The binder covers a helix near the N-terminus of its target and the loop that follows it, a surface where hydrophobic side chains lie among positively charged ones. The target is a Ner winged helix-turn-helix DNA-binding domain-containing protein from Desulfuromonas, and the binder is a 117-residue nanobody.

Target sequence: MAEQEVTPQTPLEIKIALMRKNCLQADIARTCEVSRSHVNRVIQGNVVSDRVQRQIASEIGYPVEEVFPDRYPASGPGPRVQPVEHRAAS

Starting nanobody: QVQLQESGGGLVQAGGSLRLSCKASGILVRDVSMTWYRQAPGKERELVALINPSGRILTVDSVKGRFTISRDNVQNTVYLEMNNLKPEDTAVYYCNAYDSRLGLFYWGQGTQVTVSS

The two are predicted to dock like this:
Amino acid sequence: MAEQEVTPQTPLEIKIALMRKNCLQADIARTCEVSRSHVNRVIQGNVVSDRVQRQIASEIGYPVEEVFPDRYPASGPGPRVQPVEHRAAS
Amino acid sequence: QVQLQESGGGLVQAGGSLRLSCKASGILVRDVSMTWYRQAPGKERELVALINPSGRILTVDSVKGRFTISRDNVQNTVYLEMNNLKPEDTAVYYCNAYDSRLGLFYWGQGTQVTVSS
Repeated sequence: MAEQEVTPQTPLEIKIALMRKNCLQADIARTCEVSRSHVNRVIQGNVVSDRVQRQIASEIGYPVEEVFPDRYPASGPGPRVQPVEHRAAS
Repeated sequence: QVQLQESGGGLVQAGGSLRLSCKASGILVRDVSMTWYRQAPGKERELVALINPSGRILTVDSVKGRFTISRDNVQNTVYLEMNNLKPEDTAVYYCNAYDSRLGLFYWGQGTQVTVSS
């Protein structure tokens, strides 16, 4: 029985997913015009960057709100009025 | 039919070495990402090492410098060379293949590695 695919969310899972797509962190850094260390810090969850997080999600083939749910509130197909507040209140 | 068959597990003393093999049929190991996972009793399955189609390797920090993943495209086999084994390496080791073109995972049956102190 085939194993059910799980959306990568942890830093290790994201790194594995990038490897499986043959995508280097350096490729993301080049595309986003940031340093490779900046990309790594975003993957580790130490830095928030909309541009880098969206590029990572695009490369690994998952919606950004699934890969980075704390930064992008999980919503159904309906409209969202505001983002998840717990991040903004810290 | 895709099949992955692990072998090479066993009982070894701490500080010892083992080489695990994963023979694939129904896919070519050069075309897919091959991964070794392990699962110790009462713990979640964890990645140990990965080699992707371009030959790039990821090895987790807990085994870096001790474990080496490699592949032999002629024998259609992936290896895990394990050196300086520790009791915490005791687990069932699983071979995994991911074909990104199909979005499918394939699993072997696992091979037991037991490291005694």

Residues are numbered sequentially along each chain, not by an antibody scheme. All structures and outcomes here are computed predictions, and none has been tested in the laboratory.

In the starting model, the nanobody's CDR2 lies over target Met19, Asn22 and Leu24, while side chains from CDR1, CDR3 and the framework surround target Arg20. The framework also reaches the target's Ile16 and Glu3.

## Trial 1: S33Y/N96Y

In the S33Y/N96Y variant, predicted recognition of the target is far poorer than in the starting design. Beforehand, Ser33 in CDR1 rests against target Arg20, and Asn96 in CDR3 hydrogen-bonds to it. The variant cannot be placed reliably on the target, so its contacts are unknown. Two tyrosines may crowd the space around the arginine, and both are discarded.

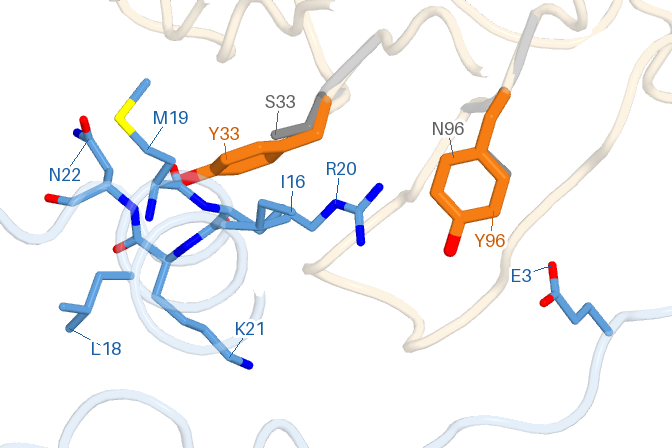
S33Y/N96Y laid onto the earlier pose, with old side chains in gray, new ones in orange and target residues, including Met19, Arg20 and Lys21, in blue. Each close-up shows one of several predicted models, with close polar atoms joined by dashes; some don't hold up in repeat predictions, and the text doesn't count them.

## Trial 2: L50N/R56M

Once L50N/R56M is introduced, the modelled interaction with the target weakens sharply. In the starting CDR2, Leu50 lies against target Met19 and Arg20, and Arg56 against target Met19 and Leu24. No dependable complex emerges for the variant. A polar asparagine may be a poor partner for the methionine, though this trial cannot separate the two mutations. Neither is kept.

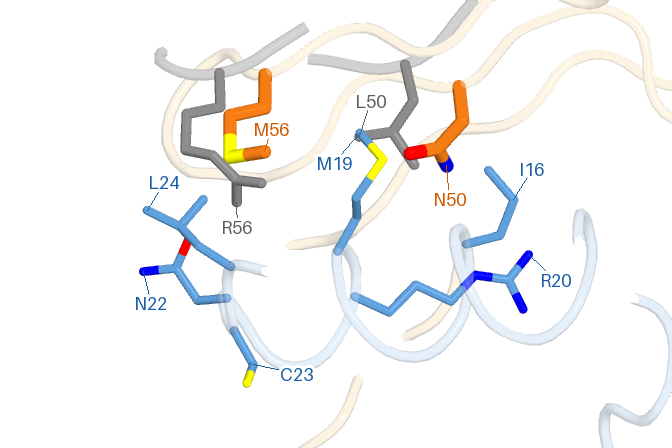
L50N/R56M with nearby target residues, including Met19, Arg20 and Leu24.

## Trial 3: F105D

Next to the starting design, the F105D variant is predicted to bind about equally well. Phe105 in CDR3 contacts target Glu5 and Arg20, whereas the aspartate forms a salt bridge with Arg20. Binder Ser33 gains a hydrogen bond to that arginine's backbone, and binder Pro53 and Ser100 meet target Asn22 and Lys21, respectively. However, framework Thr35 and Tyr37 lose their hydrogen bonds to the arginine. The gains and losses appear to cancel, and the starting design stays.

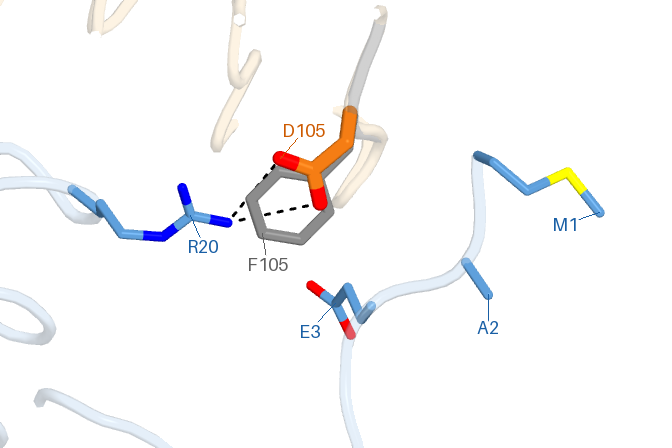
F105D with target Met1, Ala2, Glu3 and Arg20, the old binder laid onto the new pose.

## Trial 4: I57R

With I57R, the binder's computed hold on the target is essentially unchanged. This CDR2 residue only grazes target Met19, as either isoleucine or arginine, which probably explains why so different a side chain matters so little. The mutation is not carried forward.

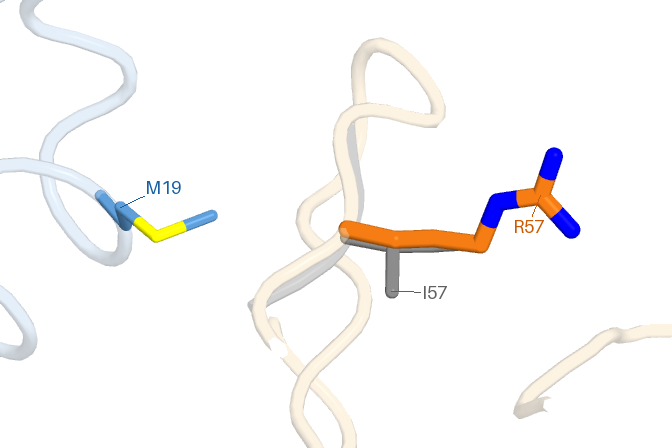
I57R beside target Met19.

## Trial 5: R56E/G103D

Modelling suggests that, upon R56E/G103D, the binder gains affinity for the target. In CDR2, Glu56 keeps the arginine's contact with target Leu24 but not with Met19. In CDR3, Gly103 has no steady partner, while Asp103 brushes target Lys21. Binder Ser33 gains a hydrogen bond to the backbone of target Arg20, and target Asn22 picks up a contact with binder Pro53 and a hydrogen bond to the backbone of binder Ser54. Binder Thr35 and Trp107 lose their hydrogen bonds to target Arg20 and Glu3, respectively, and binder Phe105 leaves target Glu5.

Both mutations make the binder more negative, which plausibly suits this basic patch, but neither can be credited alone. The variant becomes the best design so far.

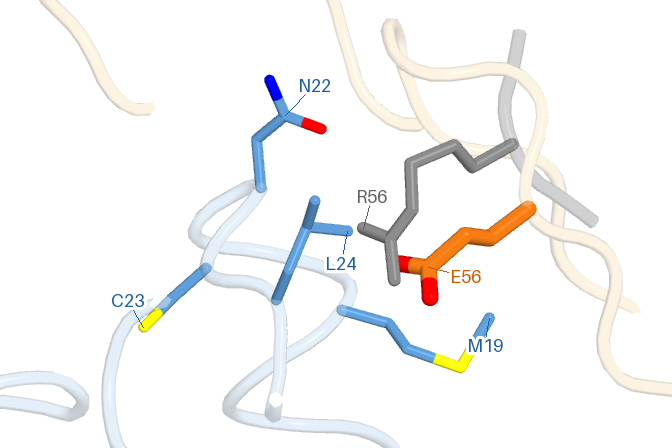
R56E with target Met19, Asn22, Cys23 and Leu24.

## Trial 6: S33A

With S33A in place, the binder is predicted to outperform the best design so far. Ser33 in CDR1 hydrogen-bonds to the backbone of target Met19 and Arg20. Alanine gives up those bonds but still sits against Arg20, and binder Glu56 now reaches target Met19. The serine's bonds may not repay the cost of stripping water from its hydroxyl, making a plain methyl group the better fit. S33A is kept.

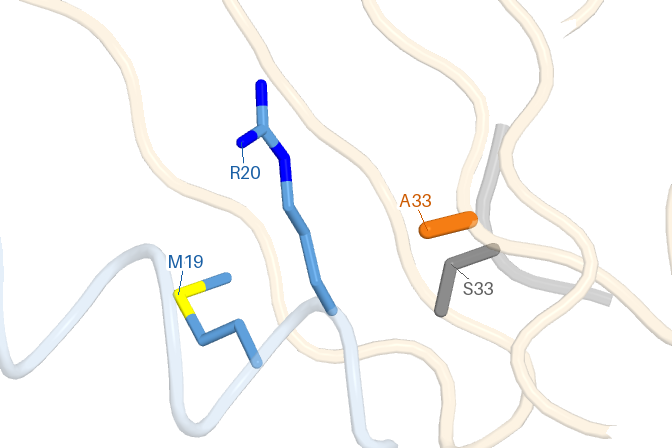
S33A beside target Met19 and Arg20.

## Trial 7: F105D

In the F105D variant, now built on S33A/R56E/G103D, predicted recognition of the target improves over the best design so far. A salt bridge from CDR3 again replaces the phenyl ring's contact with target Arg20, and framework Tyr37 again loses its hydrogen bond to that arginine.

The same mutation is neutral in trial 3, where it also costs the hydrogen bond from binder Thr35 and the ring's contact with target Glu5. Here both are already gone, so the salt bridge may come at a lower price. F105D is carried forward.

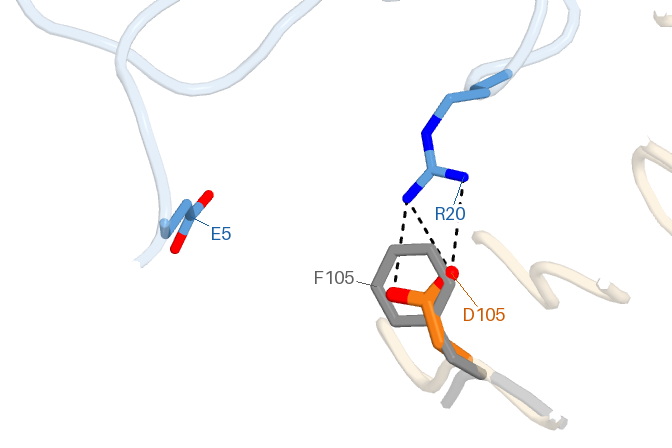
F105D with target Glu5 and Arg20.

## Trial 8: S54D/D105E

Once S54D/D105E is introduced, the predicted interaction weakens greatly. Ser54 in CDR2 hydrogen-bonds to target Asn22 through both backbone and side chain, whereas Asp54 only skims target Asn22 and Leu24. Target Met19 also loses its backbone hydrogen bond to binder Asn52 and its contact with binder Glu56. In CDR3, Glu105 preserves the salt bridge to target Arg20, and Asn96 gains a hydrogen bond to that arginine. This points to a disturbed CDR2 as the likelier cause, although neither mutation is tested alone. Both are dropped.

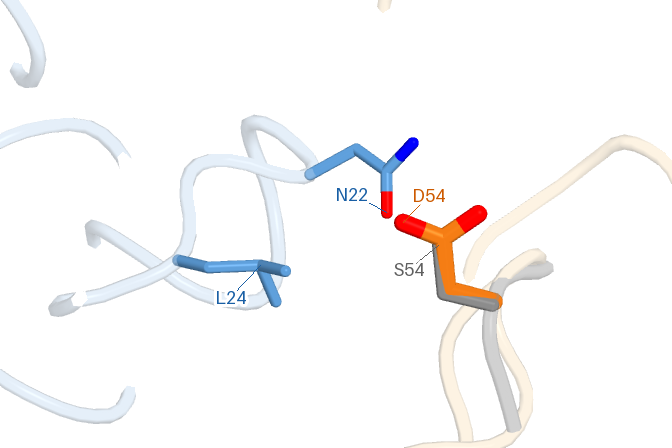
S54D with target Asn22 and Leu24, the old binder laid onto the new pose.

## Trial 9: N52F/P53R

Next to the best design so far, the N52F/P53R variant is expected to bind far worse. In CDR2, Asn52 hydrogen-bonds to target Asn22 and the backbone of target Met19, while Pro53 leans on the same target asparagine. The variant has no trustworthy pose. Phenylalanine cannot make the amide's hydrogen bonds, and arginine trades proline's rigidity for a positive charge near a basic surface, so either could be responsible. Neither is retained.

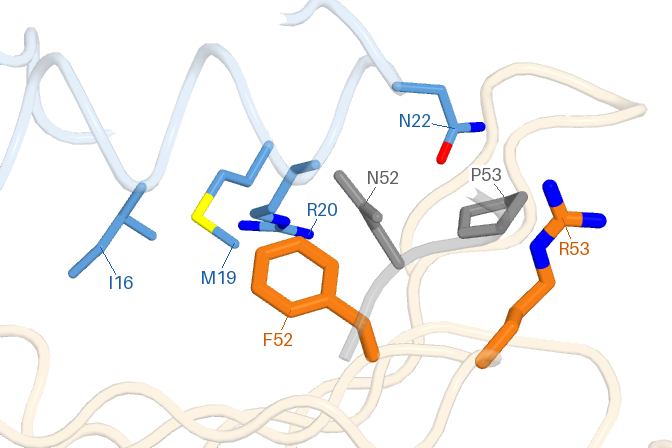
N52F/P53R with target Ile16, Met19, Arg20 and Asn22.

## Trial 10: S54G/I57L

With S54G/I57L, the binder's modelled hold on the target loosens. In CDR2, Gly54 keeps the backbone hydrogen bond to target Asn22 but lacks the one made by the serine hydroxyl. Binder Leu57, like the isoleucine before it, hardly reaches target Met19. Since that position tolerates arginine in trial 4, the missing hydroxyl or glycine's flexibility is the more plausible cause, though unproven. The pair is set aside.

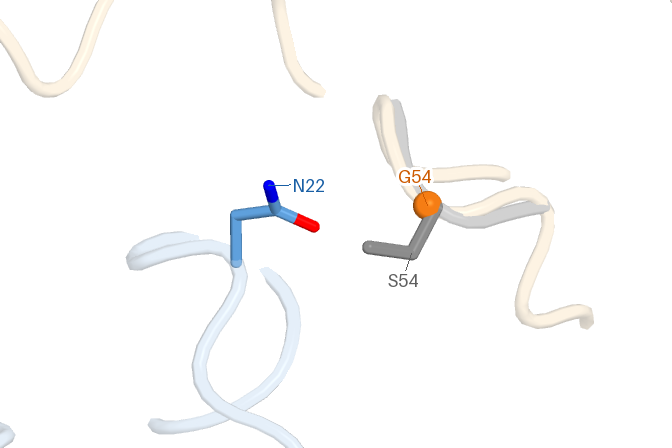
S54G beside target Asn22, the old binder laid onto the new pose.

## Trial 11: N52M/D105W

Modelling suggests that, upon N52M/D105W, the binder loses much of its affinity. The mutations remove the CDR2 amide that bonds to target Met19 and Asn22, along with the CDR3 carboxylate that pairs with target Arg20. The variant's position on the target is uncertain, but neither large hydrophobic replacement is likely to reproduce those polar links. Their separate costs are unknown, and both are discarded.

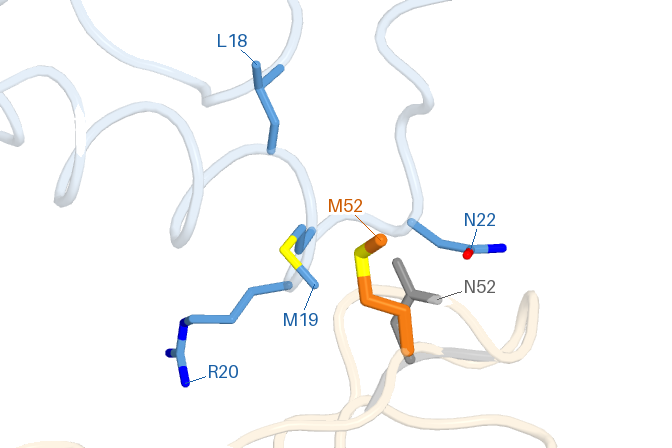
N52M laid onto the earlier pose, with target Leu18, Met19, Arg20 and Asn22.

## Trial 12: P53L

With P53L in place, the binder is predicted to underperform the best design so far. Proline and leucine both rest against target Asn22, so the contacts do not explain the result. Proline may help shape CDR2 so that its neighbours Asn52 and Ser54 are ready to hydrogen-bond. The binder keeps Pro53.

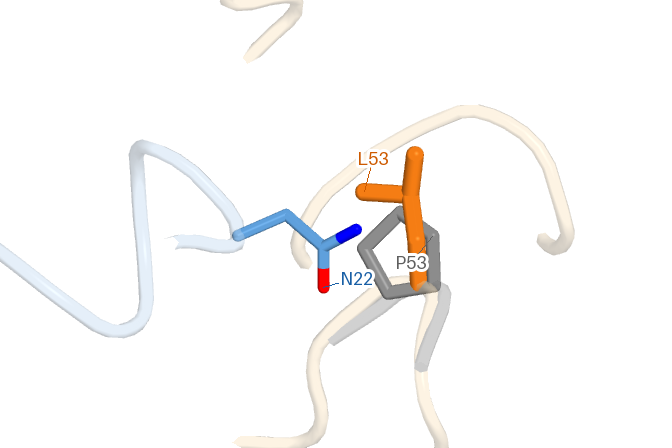
P53L beside target Asn22.

## Trial 13: L50Q

In the L50Q variant, computed recognition of the target is far poorer than in the best design so far. Leu50 in CDR2 makes a hydrophobic contact with target Met19, and with glutamine the model finds no convincing arrangement of the two proteins. Together with the asparagine in trial 2, this suggests that a polar amide is a poor substitute for leucine against the methionine. The leucine stays.

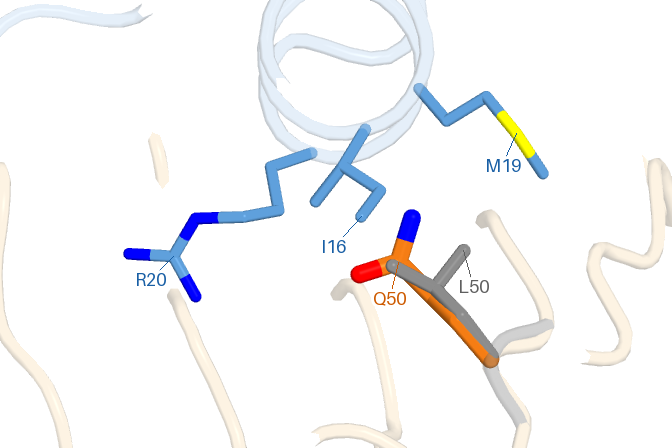
L50Q laid onto the earlier pose, with target Ile16, Met19 and Arg20.

## Trial 14: S54Q/S100D

Once S54Q/S100D is introduced, the modelled interaction weakens severely. Beforehand, Ser54 in CDR2 hydrogen-bonds to target Asn22, and Ser100 in CDR3 touches target Lys21. The new contacts cannot be assigned with confidence. An aspartate near a lysine looks attractive, but it may not fit here, or any benefit may be outweighed by a glutamine too long for the serine's bonds. Neither mutation is adopted.

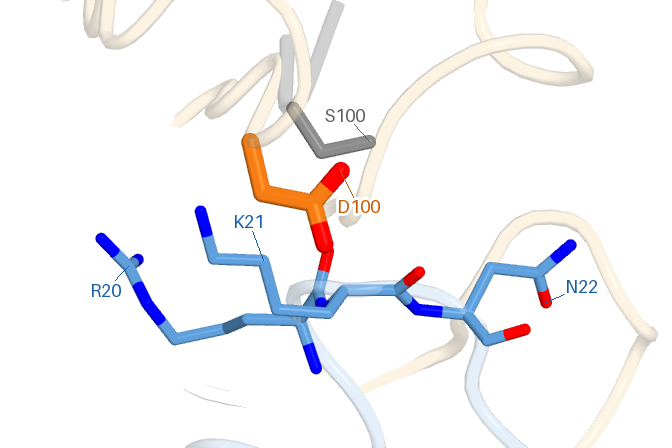
S100D laid onto the earlier pose, with target Arg20, Lys21 and Asn22.

## Trial 15: Y98Q

Next to the best design so far, the Y98Q variant is predicted to bind much worse. Tyr98 in CDR3 lies against target Arg20 and hydrogen-bonds to target Lys21, while the variant yields no reliable binding geometry. Glutamine can also form hydrogen bonds, but it probably lacks the reach and broad, flat surface needed to serve both residues. The tyrosine is retained.

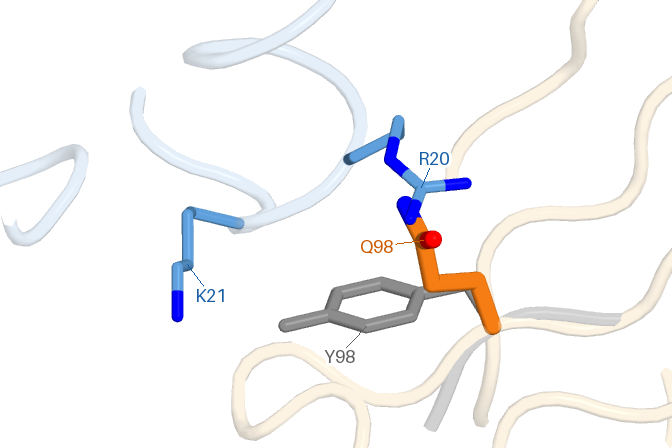
Y98Q laid onto the earlier pose, with target Arg20 and Lys21.

## Trial 16: L58T

With L58T, the binder's predicted hold on the target loosens. Leu58 in CDR2 spans Leu12, Lys15, Ile16 and Met19 on one face of the target helix. The shorter, more polar threonine reaches only Met19, and binder Glu56 loses its own contact with that methionine. Reduced hydrophobic coverage of the helix is the likely cost, and the mutation is dropped.

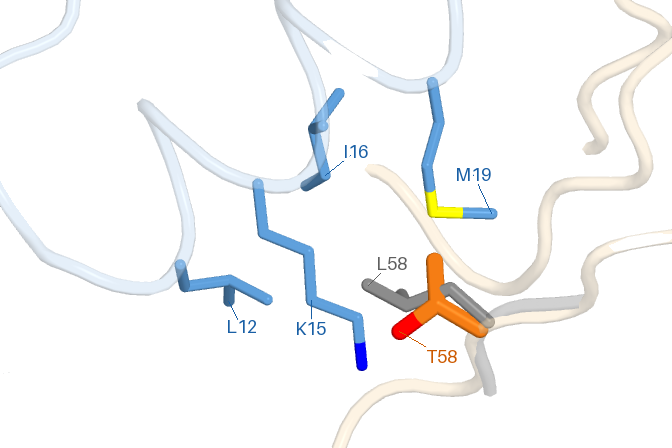
L58T with target Leu12, Lys15, Ile16 and Met19.

## The resulting design

The best design overall is S33A/R56E/G103D/F105D, from trial 7. It is predicted to bind far better than the starting nanobody, and its interface is modelled with moderate confidence.

Final sequence: QVQLQESGGGLVQAGGSLRLSCKASGILVRDVAMTWYRQAPGKERELVALINPSGEILTVDSVKGRFTISRDNVQNTVYLEMNNLKPEDTAVYYCNAYDSRLDLDYWGQGTQVTVSS

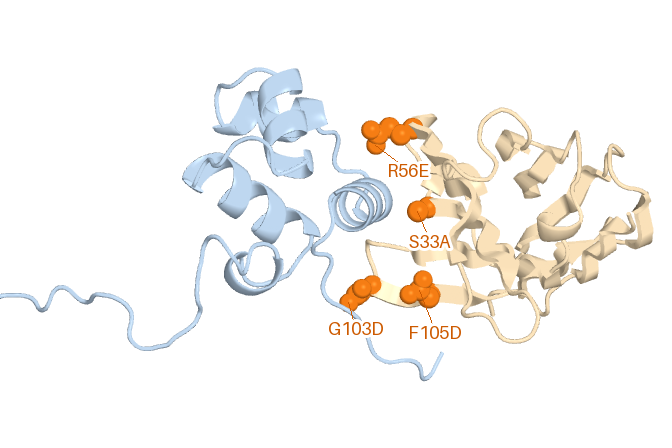
The whole final complex, with the target in pale blue, the binder in pale orange and the side chains of S33A/R56E/G103D/F105D as orange spheres.

## What this target wants from a binder

The predictions favor hydrophobic cover for the target helix, with binder Leu58 along its face, Leu50 against target Met19 and framework Leu47, which is never varied, against target Ile16. Around target Arg20, they favor a small nonpolar Ala33, an aromatic Tyr98 and an acidic Asp105 on the binder, although the aspartate helps only after the other retained mutations are present. At target Asn22, they favor the compact hydrogen-bonding side chains of binder Asn52 and Ser54, with Pro53 between them.

Negative charge is favored at binder positions 56 and 103 taken together, but it is no general remedy, since variants containing Asp54 or Asp100 fare far worse. The predictions argue against polar replacements for binder Leu50 or Leu58, glutamine in place of Tyr98 and leucine in place of Pro53. On the less direct evidence of paired mutations, they also discourage bulky rings at binder positions 33 and 96, hydrophobic side chains at 52 and replacing Ser54.